The site on this Arc-like DNA binding domain-containing protein poses a problem of mixed chemistry. Its helices present a long stretch of aliphatic and aromatic side chains, interspersed with lysines and acids, so a binder has to cover the greasy surface while accommodating the charges.

Target sequence: MSKRDDPQLRVRIPESLKEGLEKKARANKRTLTAEIVTRLEATMSQDDLLHTSRGFEETVDEISLLWKRIEKLKSTYEREYQAEWVFNNKGELIEVMDRLKELLNPEHE

Starting minibinder, 93 residues: DVDEKLEKIANVLDKIMDAIKKMLRDDDFEELAEVRSFAEKSRKEFDKFEAAVEKDKGGSSRRIRRQLFLLRKIFDVIELALDLLEIEAKRQQ

This is the structural model for those sequences.
Amino acid sequence: MSKRDDPQLRVRIPESLKEGLEKKARANKRTLTAEIVTRLEATMSQDDLLHTSRGFEETVDEISLLWKRIEKLKSTYEREYQAEWVFNNKGELIEVMDRLKELLNPEHE
Amino acid sequence: DVDEKLEKIANVLDKIMDAIKKMLRDDDFEELAEVRSFAEKSRKEFDKFEAAVEKDKGGSSRRIRRQLFLLRKIFDVIELALDLLEIEAKRQQ
Repeated sequence: MSKRDDPQLRVRIPESLKEGLEKKARANKRTLTAEIVTRLEATMSQDDLLHTSRGFEETVDEISLLWKRIEKLKSTYEREYQAEWVFNNKGELIEVMDRLKELLNPEHE
Repeated sequence: DVDEKLEKIANVLDKIMDAIKKMLRDDDFEELAEVRSFAEKSRKEFDKFEAAVEKDKGGSSRRIRRQLFLLRKIFDVIELALDLLEIEAKRQQ
């Protein structure tokens, strides 16, 4: 995977991580550099689409909670305060949209 | 390629969410019917893509299936939000 013209990167890593990577590289029949690059490319690919600092199940749970927040707004709107709904609830809808956009692109705070 | 298509779908969802936010901020729902139509077309294209991925040998990766599942849930939230905006737009008439 490494090309001679690629830039070099120097980092310090824990010894146990280095040993684990070496073991995986041997099992996968490739160089340590190739093992590291492949794993870094995989995580960068995950960051580009629906990546979060949380796991998959936590992301699903959050999306479900966002759905319930909108459902609650719909129920409240239909029940009592229709005339004032826009002024009272548009902020909540905007916040839900912002949170969904953040889940799609976790690199943005 | 599957990853490229997934990215395009995410960009479509992002645009729909931006349109929803704009309508709420501007209190102007003139574009709502167009946004709903675009969301429906996009959901149909997503459904076809999801079905094609699931049929293509049971060998699609767990990562891809998980990403499809998350995108589907986001479509669900967006469509519920559009339902609510349509109720509000009718009230303003």

All structures and outcomes here were predicted by computation, and none was measured in the lab.

## Mutant 1

L70->V/L80->Y scored level with the starting design, which remained the running best. Valine kept target F56 and T59 but no longer reached L50 or V60, while tyrosine added target K74 to leucine's partners. Loss and gain may have cancelled.

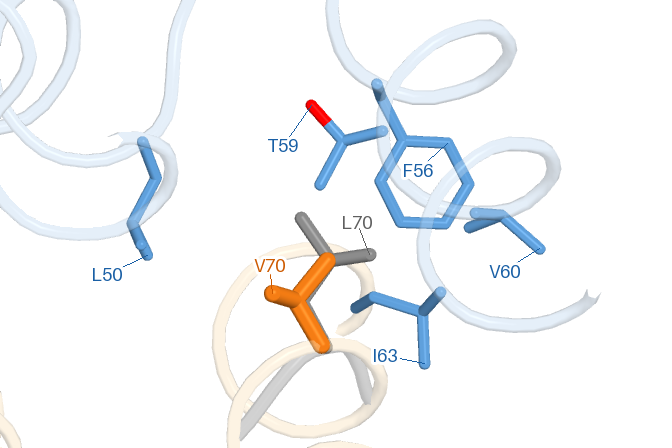
L70->V near target L50, F56, T59 and V60, with the old binder overlaid on the new pose (old side chain gray, new orange, target blue). In every panel, a dashed line is a polar contact in that particular model; the text goes by what most predictions agree on, which may be fewer bonds.

## Mutant 2

K21->Q/Q92->L made no real difference and was dropped. On helix 1, glutamine replaced the salt bridge to target D98 with hydrogen bonds to D98 and the I94 backbone, suggesting the charge was dispensable. Binder position 92 lost only a faint contact.

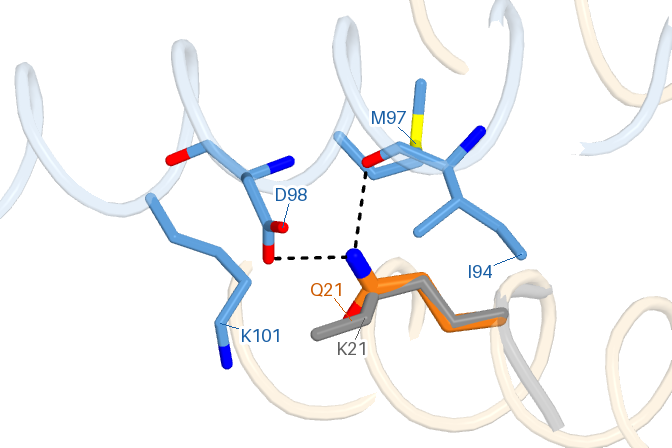
K21->Q beside target I94, M97 and D98, with the old binder overlaid.

## Mutant 3

L6->R/L80->F also tied with the start and was not kept. Binder position 6 stayed off the interface. Phenylalanine, like tyrosine earlier, lay against target W67, I70, E71 and K74, but binder I87 again lost K74, so the ring may simply have redistributed the packing.

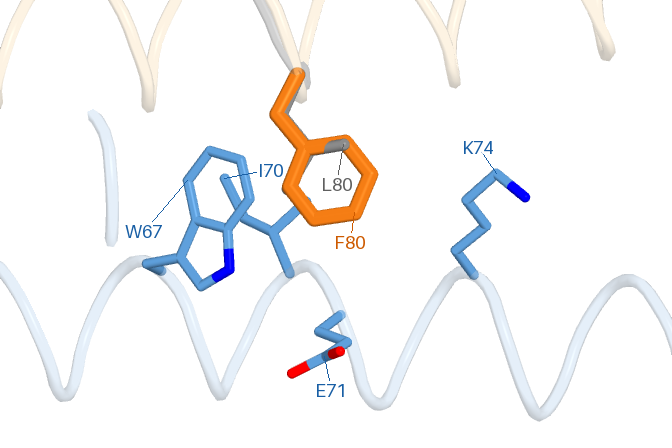
L80->F against target W67, I70, E71 and K74, with the old binder overlaid.

## Mutant 4

With R66->V/L71->W, the design scored about the same, and the start stood. Valine met target F56 as arginine had. Tryptophan turned a glancing contact with target L104 into real packing, without any net benefit.

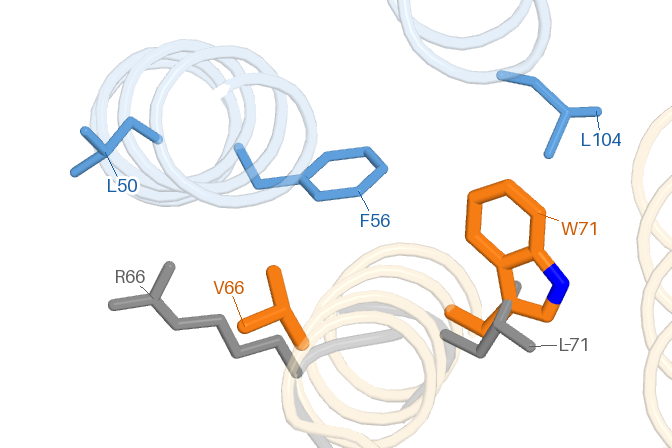
R66->V and L71->W with target L50, F56 and L104.

## Mutant 5

R66->D/I74->L was another draw and was set aside. Aspartate still rested on target F56 despite the reversed charge, and leucine took over isoleucine's place among target I63, L100 and L104.

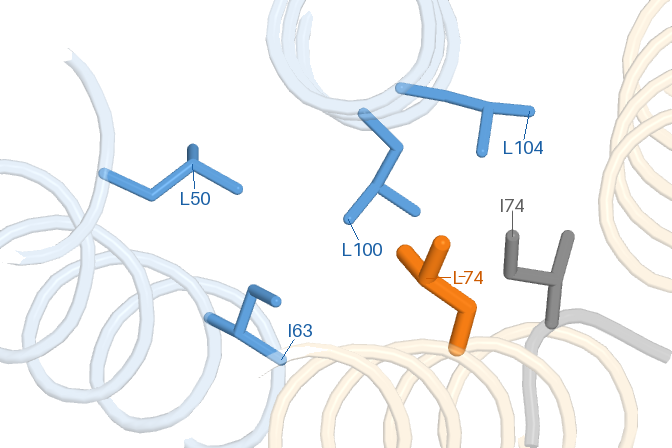
I74->L among target I63, L100 and L104.

## Mutant 6

L71->I/A81->S scored neither above nor below the start and was discarded. Both helix 3 positions were marginal before and after, with 71 grazing target L104 and 81 grazing target I70 and M97.

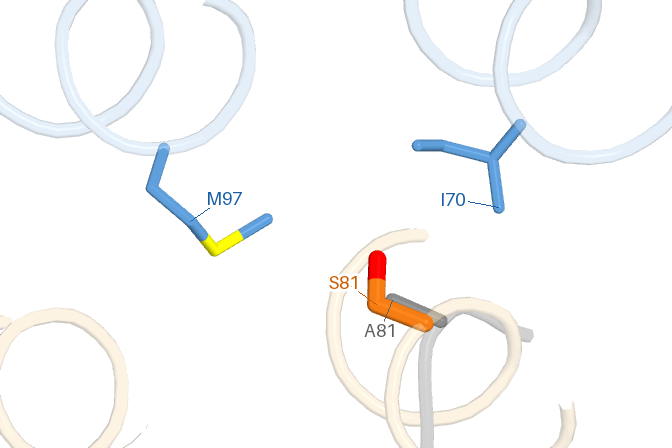
A81->S near target I70 and M97.

## Mutant 7

R25->G/I87->V matched the running best without replacing it. Glycine gave up arginine's packing against target I94, and valine held target Y77 but let go of K74. A new contact between binder D27 and target F87 may have compensated.

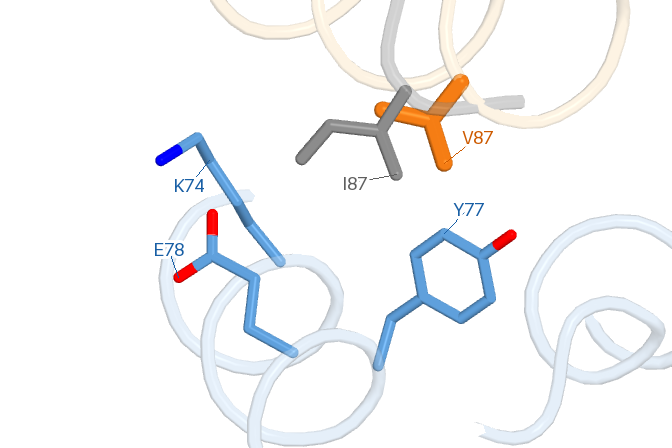
I87->V beside target K74, Y77 and E78.

## Mutant 8

E7->G/Q67->H came out even, so the start was retained. Binder position 7 had no lasting contact in either form, and histidine lost only glutamine's light brush with target L50.

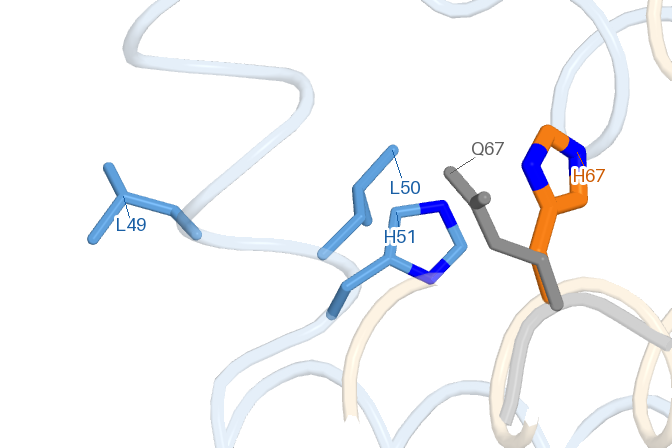
Q67->H near target L49, L50 and H51.

## Mutant 9

K21->I/D27->E scored above the start and became the running best. Isoleucine surrendered the salt bridge to target D98 but stayed on I94 and M97, natural partners for a hydrocarbon side chain.

In the binder's loop, aspartate had only skimmed target V86. Glutamate, one carbon longer, lay against target F87 and formed a salt bridge with K90. The added reach plausibly helped, although neither mutation was tested alone.

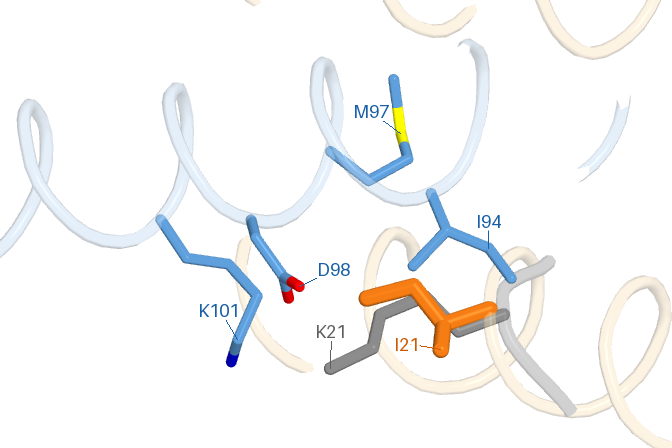
K21->I beside target I94, M97 and D98.

## Mutant 10

M17->L/R25->E/S61->T/R66->E scored above mutant 9, and all four mutations were carried forward. Leucine kept methionine's partners, target M97, L100 and K101, and being less flexible may have cost less to hold in place. Binder E25 remained peripheral, T61 stayed off the interface, and E66 kept target F56 while losing T52.

Elsewhere, binder L13 and I74 picked up target L104, and binder F29 met target F87. The credit belongs to the set as a whole.

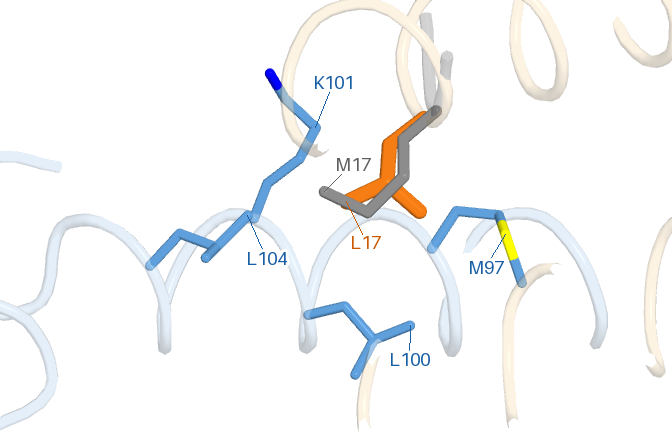
M17->L against target M97, L100 and K101.

## Mutant 11

E25->D/E27->F/F69->W/K73->H scored on a par with mutant 10 and was not adopted. Phenylalanine traded the salt bridge to target K90 for packing across V86 and F87. Tryptophan and histidine both engaged target I63, perhaps offsetting that loss, while binder position 25 stayed at the fringe.

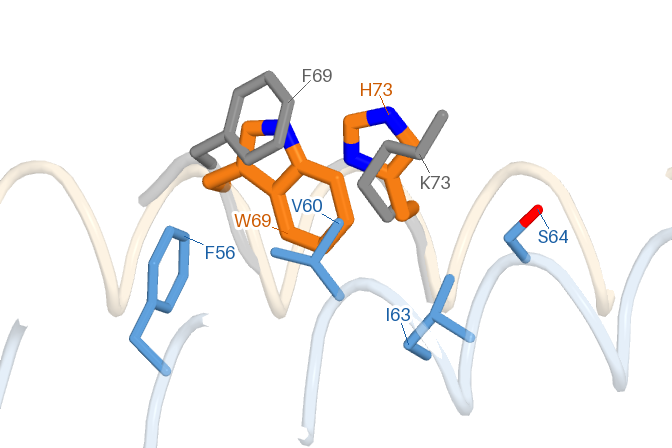
F69->W and K73->H with target F56, V60, I63 and S64.

## Mutant 12

D14->Q/L70->F scored far below the running best. Glutamine still touched target K101 and hydrogen-bonded to its backbone, but the salt bridge was gone. Phenylalanine left target L50, F56 and V60 for L103 and L104, and neighbouring binder residues lost contacts too. The ring probably did not fit leucine's space, though either mutation could have caused the drop.

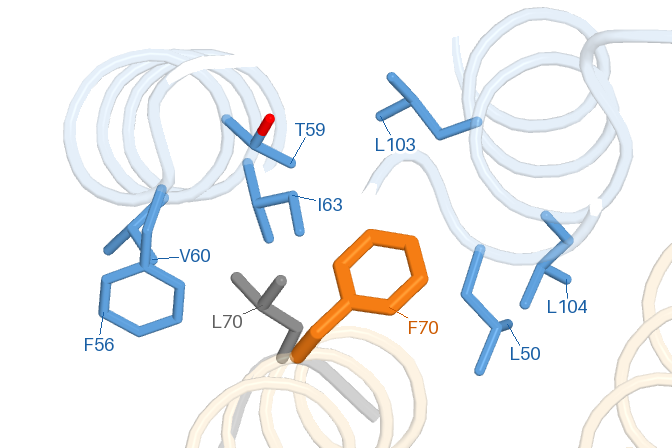
L70->F among target L50, F56, V60, L103 and L104.

## Mutant 13

D28->Y/F69->L landed below mutant 10. Binder position 28 lost a slight contact with target F87. Leucine reached target F56 but not V60, where phenylalanine had spanned both, hinting that this spot suits a larger side chain.

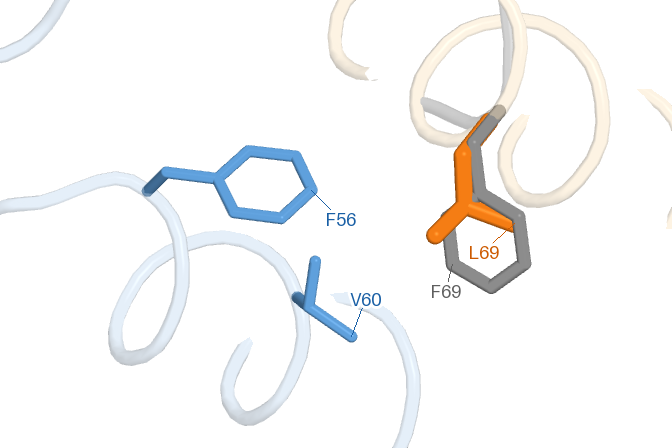
F69->L beside target F56 and V60.

## Mutant 14

The combination E7->S/E27->L/L71->M/I74->P scored below the running best. Serine lost a faint touch on target L49, leucine could not form the salt bridge to target K90, and methionine came away from target L50. Proline kept isoleucine's partners, but it lacks a backbone hydrogen-bond donor and may have strained helix 3.

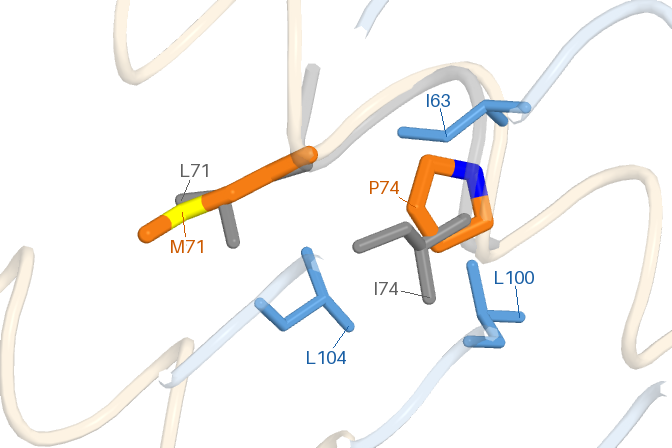
I74->P and L71->M with target I63, L100 and L104, with the old binder overlaid.

## Mutant 15

I20->V/V77->A fell below mutant 10 as well. Valine at binder position 20 still met target M97. Alanine, however, hardly reached target W67 and L100, which V77 had covered, so an underfilled hydrophobic patch is the likelier cause.

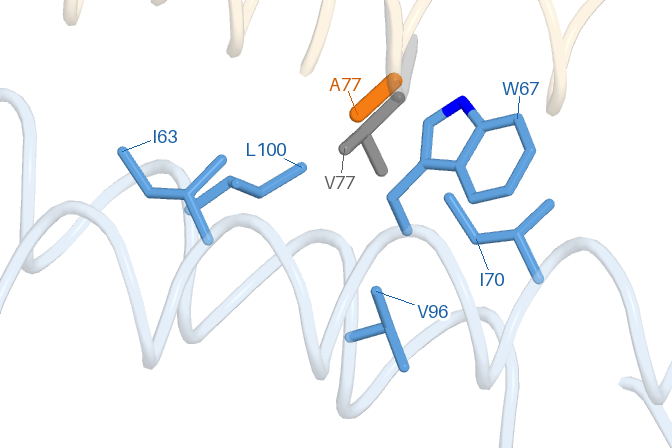
V77->A near target W67, I70 and L100.

## Mutant 16

F29->L/L70->I scored above mutant 10 and took over as the running best. The loop leucine stayed on target F87. Isoleucine retained target L50, F56 and T59 but lost V60 and I63. The contacts alone do not explain the gain.

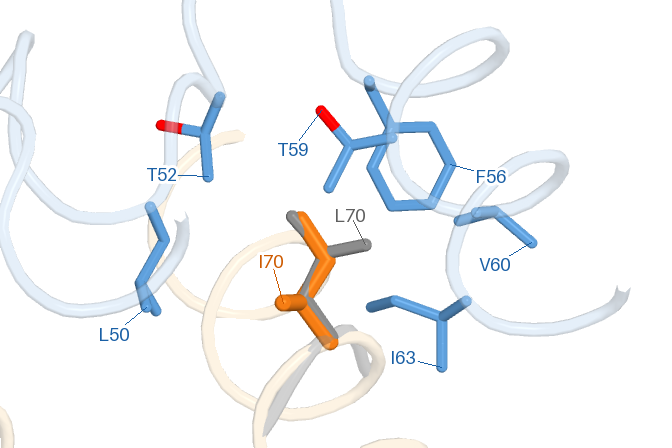
L70->I among target L50, F56, T59, V60 and I63.

## Mutant 17

L13->V/E66->L/L84->I/Q92->Y scored far below mutant 16. Binder positions 13 and 66 kept target L104 and F56 respectively, and 92 remained marginal. At binder position 84, isoleucine exchanged target Y77 for I70. Branching nearer the backbone may have spoiled the fit there, but with four mutations together the cause is uncertain.

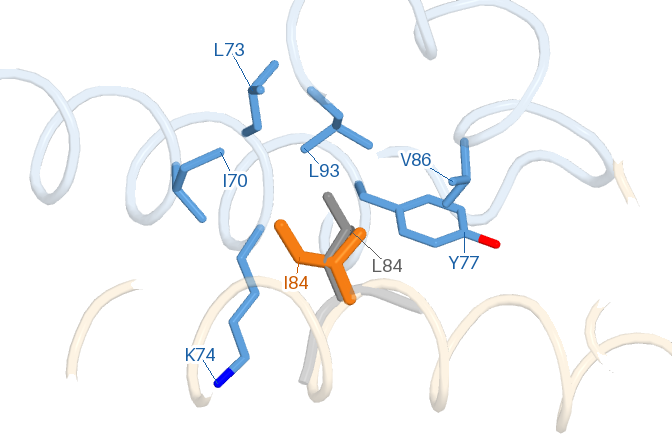
L84->I among target I70, K74, Y77, V86 and L93, with the old binder overlaid.

## What this target wants

The best design overall was mutant 16, which scored far above the start and had a confidently predicted interface. It carried M17->L/K21->I/R25->E/D27->E/F29->L/S61->T/R66->E/L70->I.

Final sequence: DVDEKLEKIANVLDKILDAIIKMLEDEDLEELAEVRSFAEKSRKEFDKFEAAVEKDKGGSTRRIREQLFILRKIFDVIELALDLLEIEAKRQQ

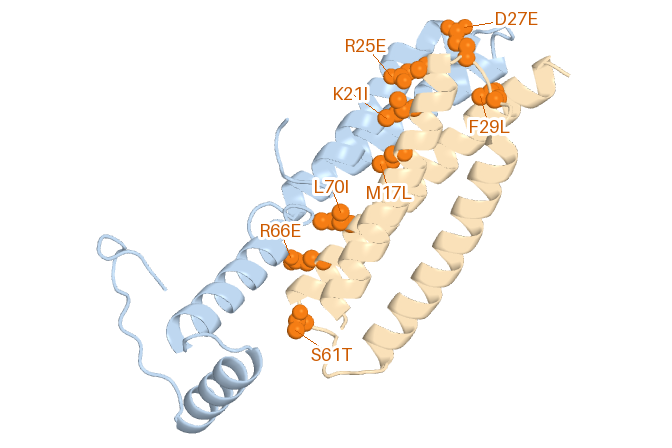
The final complex, with the target pale blue, the binder pale orange and the mutated side chains as orange spheres.

The predictions favored a hydrophobic face shared by two binder helices. On helix 1, aliphatic residues at 13, 17, 20, 21 and 24 covered the target from K90 to L104, while binder D14 and D18 paired with target K101. In the loop, the best design had glutamate at 27 for target K90 and leucine at 29 for target F87.

On helix 3, the predictions favored an aromatic at 69 and aliphatic side chains at 70, 74, 77 and 84, with binder I87, E88 and R91 gathered around target Y77. Binder position 80 accepted leucine or a ring, and 66 touched target F56 whatever its charge.

The changes to avoid are less certain, because each came with other mutations. Lower-scoring designs included those with a ring at binder position 70, smaller residues at 69 or 77, proline at 74, isoleucine at 84, or no acid at 14.